# Side-chain swaps in a nanobody against an rRNA methyltransferase

The target is ribosomal RNA large subunit methyltransferase I from Desulfovibrionaceae, possibly a single domain of it. Its site comprises a strand, the loops around it and a neighbouring helix.

Target sequence: MQELKDSGAQFDTICVDPPAFIKRKKAFKEGLSAYQRVNKLAMDLVVDGGIVTSCSCSQHLSAQDLNRVLLHAASKSKTRIQTLIQGHQGPDHPVHPAMPETHYLKSYTVRVFKS

Starting nanobody: QVQLQESGGGLVQSGGSLRLSCAASRNISSFDEMGWYRQAPGNQRELVASITSGGRINYVDSVKGRFTISRDIAENTVYLQMNSLNPEDTAVYYCKGLIRYRLLIPSYWGKGTQVTVSS

Predicted complex (target, then binder):
Amino acid sequence: MQELKDSGAQFDTICVDPPAFIKRKKAFKEGLSAYQRVNKLAMDLVVDGGIVTSCSCSQHLSAQDLNRVLLHAASKSKTRIQTLIQGHQGPDHPVHPAMPETHYLKSYTVRVFKS
Amino acid sequence: QVQLQESGGGLVQSGGSLRLSCAASRNISSFDEMGWYRQAPGNQRELVASITSGGRINYVDSVKGRFTISRDIAENTVYLQMNSLNPEDTAVYYCKGLIRYRLLIPSYWGKGTQVTVSS
């Protein structure tokens, strides 16, 4: 990650697909911080007007929490974001019938403005 | 900055063929995956064909047997041979190159080339 940032690389789109950082309620603050850091890095690396799609499969991070993560990441990246799509269990994230916990997959697709 | 530039689009009659080219400004073997996507008006951009750095190829079902993705590493170019075209193939076609880097999957996109298939 830092290697790409240090090289000055800029990308048109970035998908953020982390593992579940929050496996238990007591890990919420540390996990939230991890989501914030990875999403900030994506916003740093994307071009002005570029797209970030951010995903979470953690049952302890709500869609509202993920939205707040993105707003915090944008603030730290000194960017503004515009939400284009809010996603749940969609065609690209199929719901597994035998595993109801997969119902908490959530995503946002945002446009990132750097000026 | 990496650039992808498509060419080879145009107007063709149903049953015809076109060959799309995507020229890259960096070594295409440095991408973990490259591919072709298309977007018709009013639709979401959809995968058409992809090729990984290891040579694994995937196609969407609607183009299997008609389209062929290939690459020429020496020329830094990825191709899409499109045969037996029908009007449903009409779309803007985009080249994409992605890098899988830990928890991020960053991509570069071309500006697109129009393919129009008349009946």
């Amino acid at each position: 990650m830092q290697e790409l940032k240090d090289s000055g690389a800029q990308f048109d789109t970035i998908c953020v697909d982390p593992p579940a950082f929050i496996k238990r309620k007591k890990a919420f603050k540390e996990g939230l911080s991890a989501y914030q850091r990875v999403n900030k890095l994506a916003m740093d690396l994307v071009v002005d007007g570029g797209i970030v799609t951010s995903c979470s499969c953690s049952q302890h991070l709500s869609a509202q929490d993920l939205n707040r993560v993105l707003l915090h990441a944008a603030s730290k990246s000194k960017t503004r974001i515009q939400t284009l799509i809010q996603g749940h269990q969609g065609p690209d994230h199929p719901v597994h019938p035998a595993m109801p916990e997969t119902h908490y997959l959530k995503s946002y697709t945002v446009r990132v403005f750097k000026s | 900055q990496v650039q992808l530039q498509e060419s080879g689009g145009g107007l063709v009659q149903s049953g015809g063929s076109l060959r799309l080219s995507c020229a890259a400004s960096r070594n295409i073997s440095s991408f973990d995956e490259m591919g072709w996507y298309r977007q018709a008006p009013g639709n979401q951009r959809e995968l058409v064909a992809s090729i990984t750095s290891g040579g694994r190829i995937n196609y969407v079902d609607s183009v299997k047997g008609r389209f062929t993705i290939s690459r020429d590493i020496a020329e830094n170019t990825v191709y899409l041979q499109m045969n037996s075209l029908n009007p449903e193939d009409t779309a803007v076609y985009y080249c994409k190159g992605l890098i899988r880097y830990r928890l991020l999957i960053p991509s570069y996109w071309g500006k697109g080339t129009q393919v129009t298939v008349s009946s």

Numbering is sequential along each chain. The nanobody's CDR3 loop runs along the target strand, with residues 103, 105 and 107 forming backbone hydrogen bonds to the stretch from Asp12 to Asp17. Below, swapped residues and those numbered 99 to 109 are the nanobody's, and their contact partners are the target's. Each mutant is compared with the parent sequence, the best design so far. All structures and outcomes are computed, and none has been checked by experiment.

## p.Leu103Tyr/p.Ile105Gln

Leu103 bonds to Asp17 through its backbone and packs against Pro18, Pro19, Phe21 and Val38, while Ile105 pairs with the Cys15 backbone. The mutant comes out ahead in the prediction and becomes the parent sequence. Both backbone bonds persist, and Tyr103 keeps the prolines and Phe21 but leaves Val38. An aromatic face may suit these rings, though neither swap is isolated.

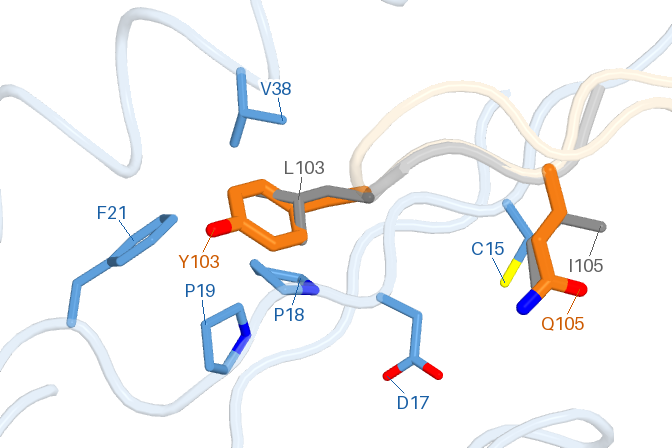
The p.Leu103Tyr/p.Ile105Gln swaps near Cys15, Pro18 and Phe21, with old side chains gray, new ones orange and target residues blue. Throughout, dashed lines are the polar contacts of just the one model drawn; the text goes by what most predictions agree on, which may be fewer bonds.

## p.Gln105Lys

Gln105 holds Cys15 through its backbone alone. Lysine makes no appreciable predicted difference, so glutamine stays. Lys105 adds a salt bridge to Asp17, and Tyr101 gains a hydrogen bond to Glu3. The cost of shedding water may cancel these attractions.

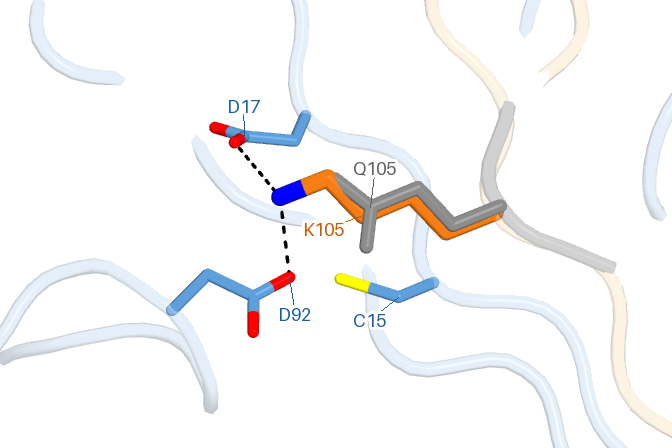
Position 105 in p.Gln105Lys, with Cys15, Asp17 and Asp92.

## p.Arg102Leu

Arg102 has no lasting partner in the parent sequence. The leucine mutant is predicted to be level with it and is not kept. Leu102 rests against Met1, a contact at the chain's end that apparently adds little.

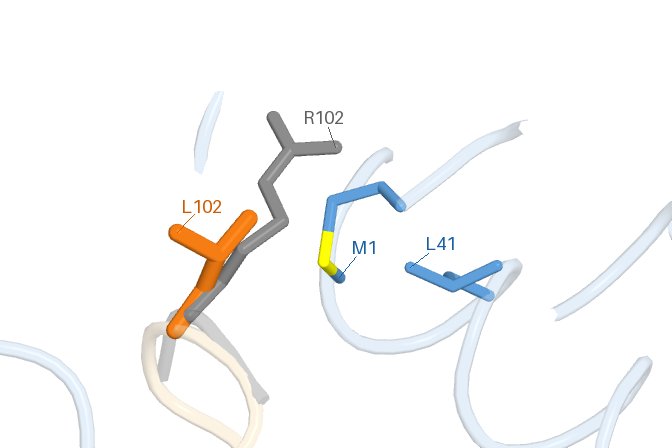
The p.Arg102Leu swap beside Met1 and Leu41.

## p.Ile99Gln

Ile99, early in CDR3, packs against Phe11. Glutamine brings a large predicted loss. It only grazes Leu4 and Phe11, suggesting that a polar amide cannot replace hydrocarbon against this ring.

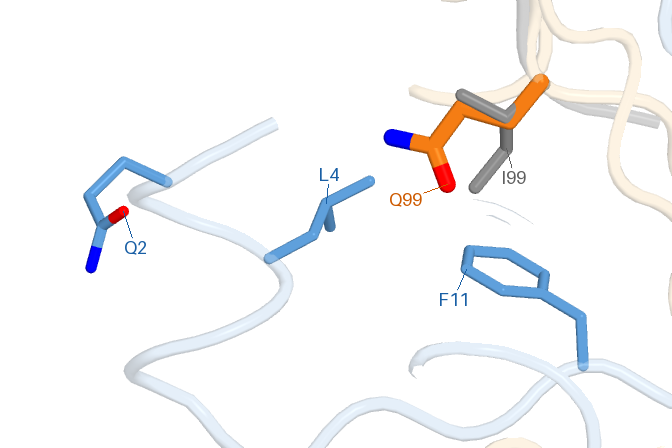
Gln2, Leu4 and Phe11 around p.Ile99Gln.

## p.Arg26Lys/p.Tyr108Phe

Arg26 in CDR1 makes no persistent contact, and Tyr108 leans on Phe11. The mutant falls far behind in the prediction. Lys26 is likewise unengaged and Phe108 still meets Phe11, so the contacts leave this result unexplained.

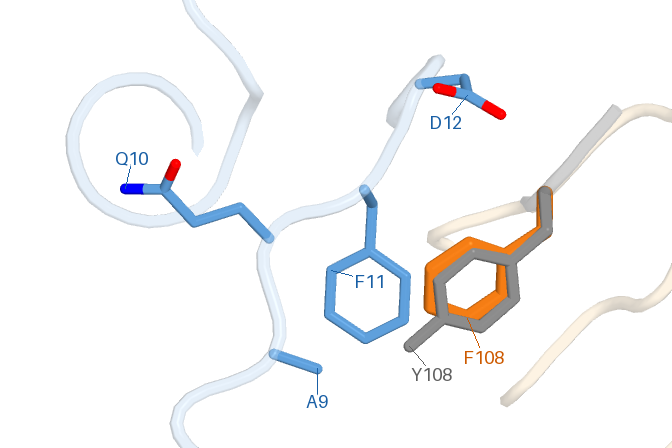
The p.Tyr108Phe swap near Gln10, Phe11 and Asp12.

## p.Tyr103Gln/p.Pro106Asp

Tyr103 covers Pro18, Pro19 and Phe21, and Pro106 sits on Phe11 and Ile14. This mutant is expected to be a much weaker binder. No reliable arrangement of the complex emerges, plausibly because polar and charged groups now face two nonpolar patches.

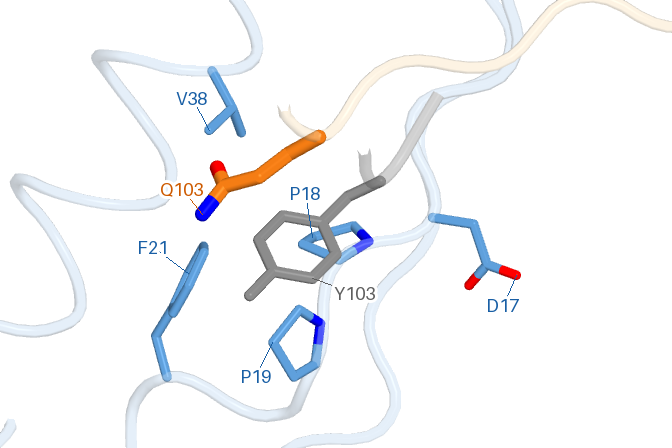
The p.Tyr103Gln swap with Pro18, Pro19 and Phe21.

## p.Tyr103Ile/p.Ser107Ile

Tyr103 lies on the proline patch, while the Ser107 backbone pairs with Asp12 and Thr13. The result is a large predicted loss. Ile103 keeps the patch and adds Val38. Ile107 packs on Thr13 but loses the Asp12 bond, framework Trp109 loses its hydrogen bonds to both, and Pro106 leaves Ile14. Loosening at this end of the strand may be responsible.

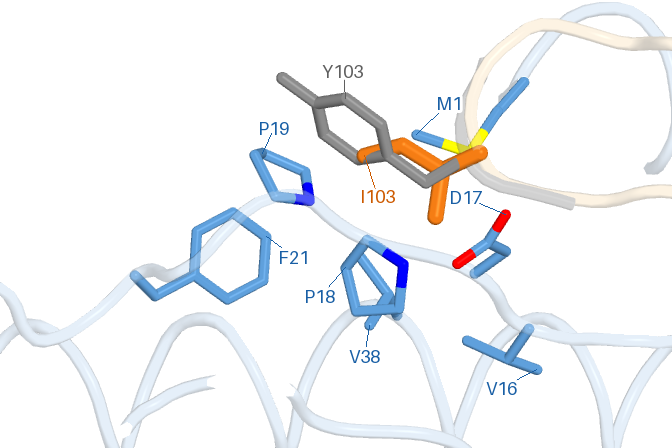
The p.Tyr103Ile swap among Pro18, Pro19, Phe21 and Val38.

## p.Tyr101Asn/p.Ser107Val

Tyr101 touches Leu4, and Ser107 pairs with the strand. Changing both puts the mutant far behind in the prediction. Its placement on the target is uncertain, so lost aromatic packing and a disturbed strand remain only possibilities.

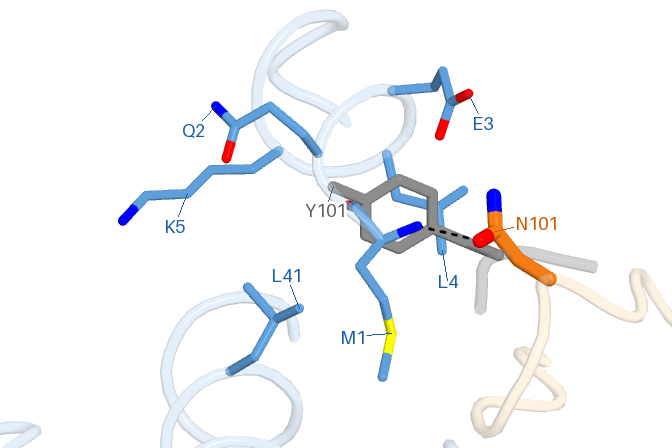
Met1, Leu4 and Leu41 around p.Tyr101Asn.

## p.Tyr103Phe

The Tyr103 ring meets Pro18, Pro19 and Phe21. Removing its hydroxyl leaves the prediction essentially unchanged, and tyrosine is retained. Phe103 makes the same contacts, including the Asp17 backbone bond, so the hydroxyl appears dispensable.

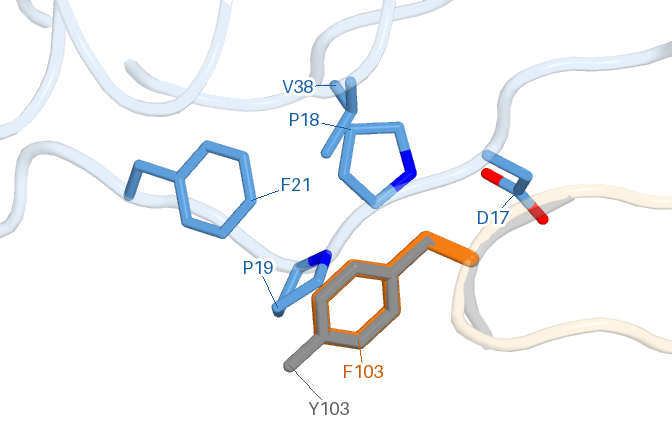
The p.Tyr103Phe swap beside Asp17, Pro18, Pro19 and Phe21.

## p.Arg100Trp/p.Tyr103Arg

Arg100 only brushes Met1, whereas Tyr103 occupies the proline patch. A much weaker binder is expected from these swaps. The model cannot place the nanobody with confidence. A charge on the nonpolar patch could be the cause, as could the bulky tryptophan.

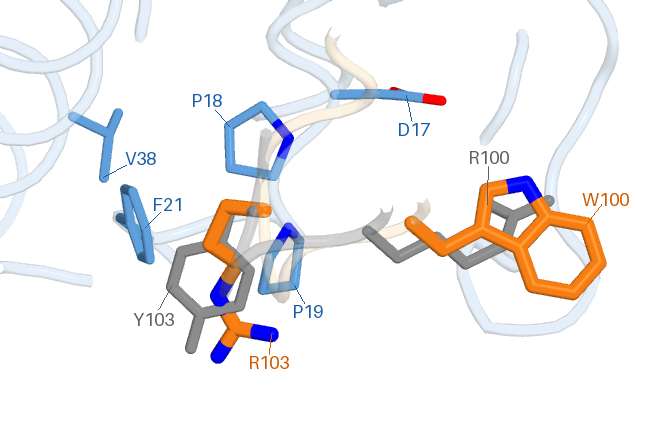
The p.Arg100Trp/p.Tyr103Arg swaps, shown with Asp17, Pro18 and Phe21.

## p.Pro106Arg/p.Ser107Ala

Pro106 packs against Phe11 and Ile14, next to the Ser107 bonds with Asp12 and Thr13. The predicted loss is large. Arg106 forms a salt bridge with Asp12 and a hydrogen bond to the Leu45 backbone, but abandons Phe11. Ala107 loses the Asp12 bond, Trp109 its hydrogen bonds and Tyr101 its Leu4 contact. The new polar links seem a poor exchange.

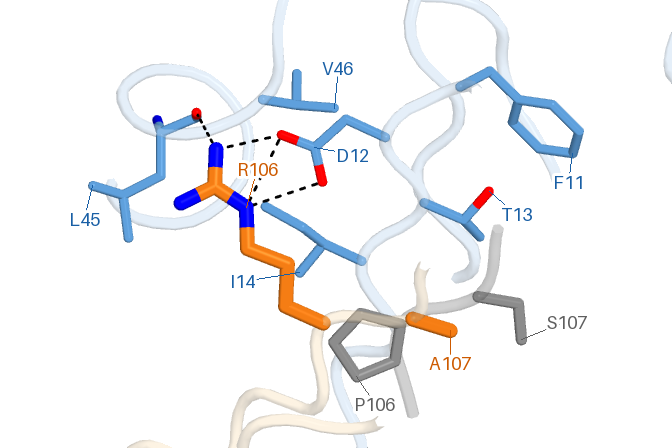
The p.Pro106Arg/p.Ser107Ala swaps near Phe11, Asp12, Ile14 and Leu45.

## p.Tyr103Asn/p.Leu104Val

Tyr103 covers the prolines, and Leu104 fits between Ile14 and Val16 on the strand and Leu41 and Ala42 on the helix. The mutant comes out far behind in the prediction. No dependable binding geometry is found, perhaps because two adjacent nonpolar contacts shrink together.

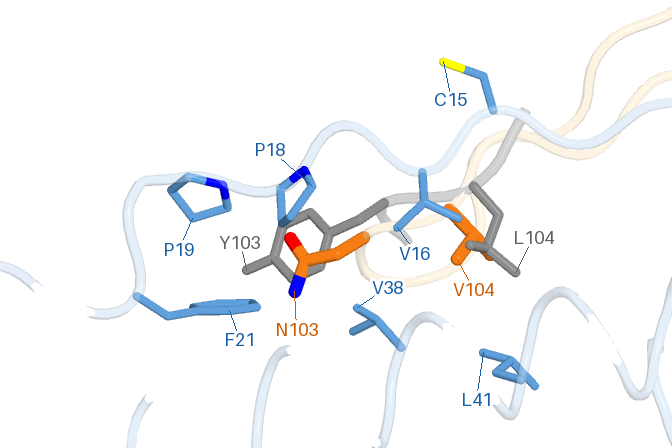
Val16, Pro18, Phe21 and Leu41 around p.Tyr103Asn/p.Leu104Val.

## p.Tyr101Arg/p.Tyr108Phe

These tyrosines touch Leu4 and Phe11, respectively. Replacing them gives a predicted loss. Both contacts survive, but Leu104 slips from Ala42 and Trp109 stops packing on Thr13, hinting at a shifted loop. Phe108 has now appeared in two losing mutants, though never alone.

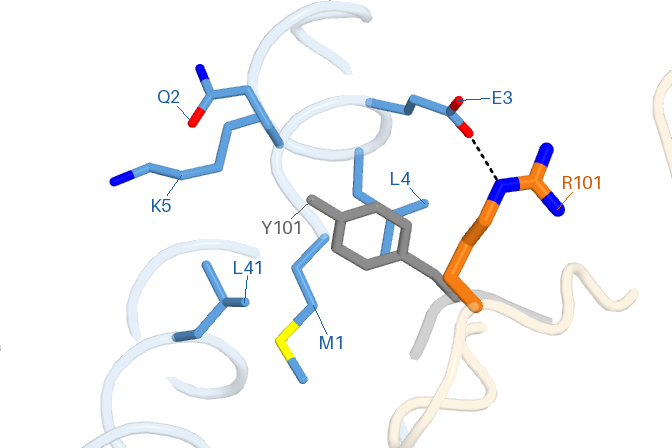
The p.Tyr101Arg swap near Met1, Glu3 and Leu4.

## p.Arg100Asn/p.Tyr103Asn

Arg100 skims Met1, and Tyr103 spans both prolines and Phe21. The double asparagine mutant is expected to bind much more weakly. Asn100 finds no regular partner, and Trp109 no longer packs on Thr13. Asn103 keeps the Asp17 backbone bond but packs only on Pro18, so poor coverage of the patch probably contributes.

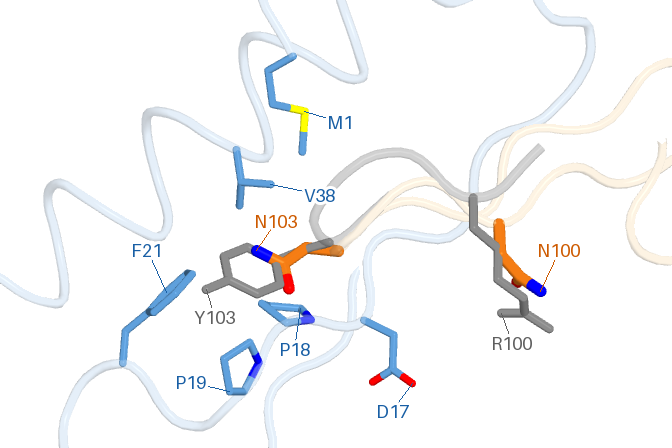
The p.Arg100Asn/p.Tyr103Asn swaps with Met1, Pro18, Pro19 and Phe21.

## p.Leu104Tyr

Leu104 fills the hollow lined by Ile14, Val16, Leu41 and Ala42. Tyrosine comes out behind in the prediction. It reaches Met1 and Val38, hydrogen bonding to the latter's backbone, yet loses Leu41. Shape seems to matter more here than extra reach.

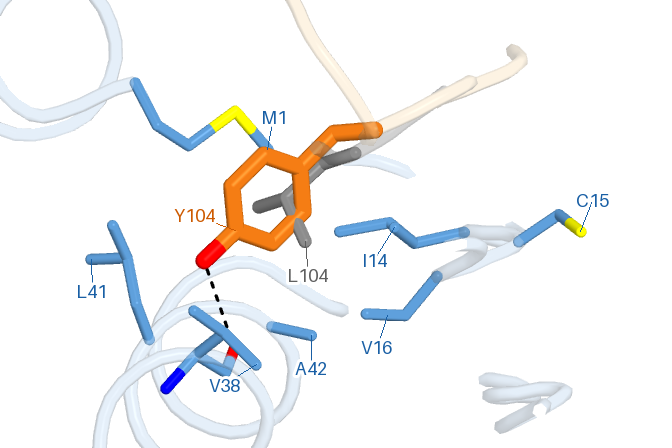
The p.Leu104Tyr swap among Ile14, Val16, Val38 and Leu41.

## p.Tyr103Trp/p.Leu104Phe

Tyr103 occupies the proline patch and Leu104 the adjoining hollow. Enlarging both causes a large predicted loss. Trp103 keeps its partners, both rings reach Val38, and Phe104 picks up Leu4 while losing Ala42. Crowding is plausible, and would agree with the result for Tyr104.

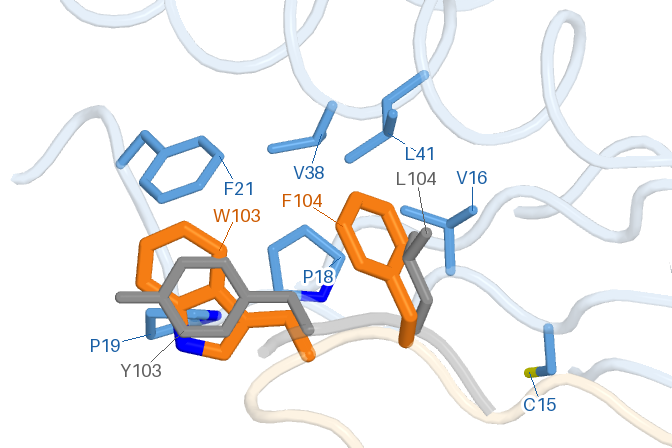
Val16, Phe21, Val38 and Leu41 around p.Tyr103Trp/p.Leu104Phe.

## p.Pro106Leu

Pro106 rests on Phe11 and Ile14. The leucine mutant is expected to be a stronger binder and becomes the parent sequence. Leu106 keeps both partners, while Leu104 gains Val38 and Gln105 packs on Cys15. Leucine preserves the nonpolar contact and removes proline's backbone constraint, which may let the loop settle against the strand.

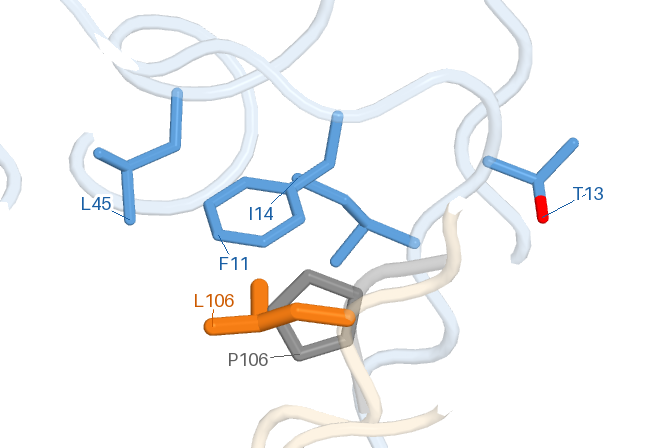
The p.Pro106Leu swap beside Phe11, Ile14 and Leu45.

## p.Tyr101Val/p.Ser107Val

In the new parent sequence, Tyr101 touches Met1 and Leu41, and Ser107 still pairs with Asp12 and Thr13. The mutant falls behind in the prediction. Val101 trades Leu41 for Leu4, and Leu104 trades Ala42 for Met1. Val107 keeps its backbone bonds and packs on Thr13, so reduced contact with the helix is a possible explanation.

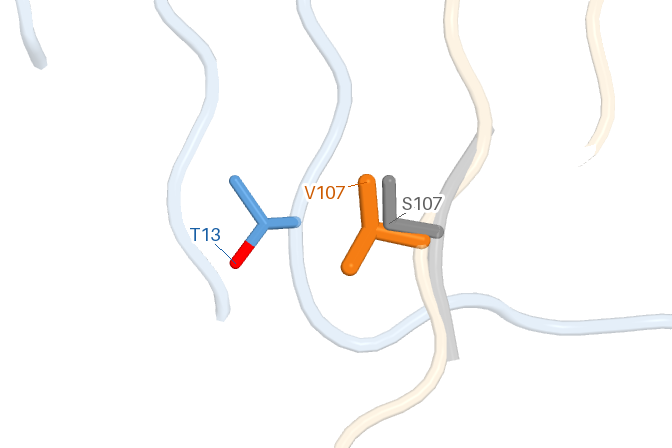
The p.Ser107Val swap next to Thr13.

## The resulting design

The best design carries p.Leu103Tyr/p.Ile105Gln/p.Pro106Leu. It comes out far ahead of the starting nanobody in the prediction, with a confidently modelled interface.

Final nanobody: QVQLQESGGGLVQSGGSLRLSCAASRNISSFDEMGWYRQAPGNQRELVASITSGGRINYVDSVKGRFTISRDIAENTVYLQMNSLNPEDTAVYYCKGLIRYRYLQLSYWGKGTQVTVSS

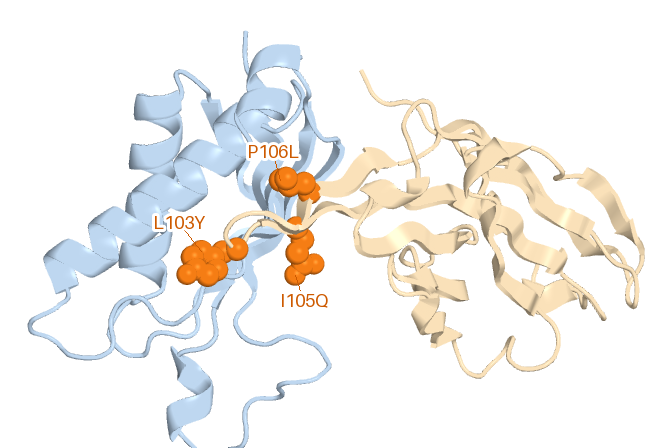
The whole final complex, with the target pale blue, the nanobody pale orange and the changed side chains as orange spheres.

## What this target wants

The predictions favor a CDR3 that pairs with the target strand through the backbones of positions 103, 105 and 107, supported by the hydrogen bonds of Trp109 and Gln1 of the nanobody's framework. Around that pairing they favor well-fitted nonpolar side chains: tyrosine or phenylalanine at 103 over the prolines and Phe21, leucine at 104 between strand and helix, and isoleucine at 99 and leucine at 106 against Phe11. Position 105 accepts glutamine or lysine, and 102 arginine or leucine.

Tyr101, Ser107 and Tyr108 are safest retained, although they were changed only in combination with other positions. The predictions argue against aromatic bulk at 104, glutamine at 99 and, less conclusively, charged or amide side chains at 103 and 106. An added salt bridge or hydrogen bond does not in itself bring a predicted gain, least of all when nonpolar packing or strand pairing is surrendered for it.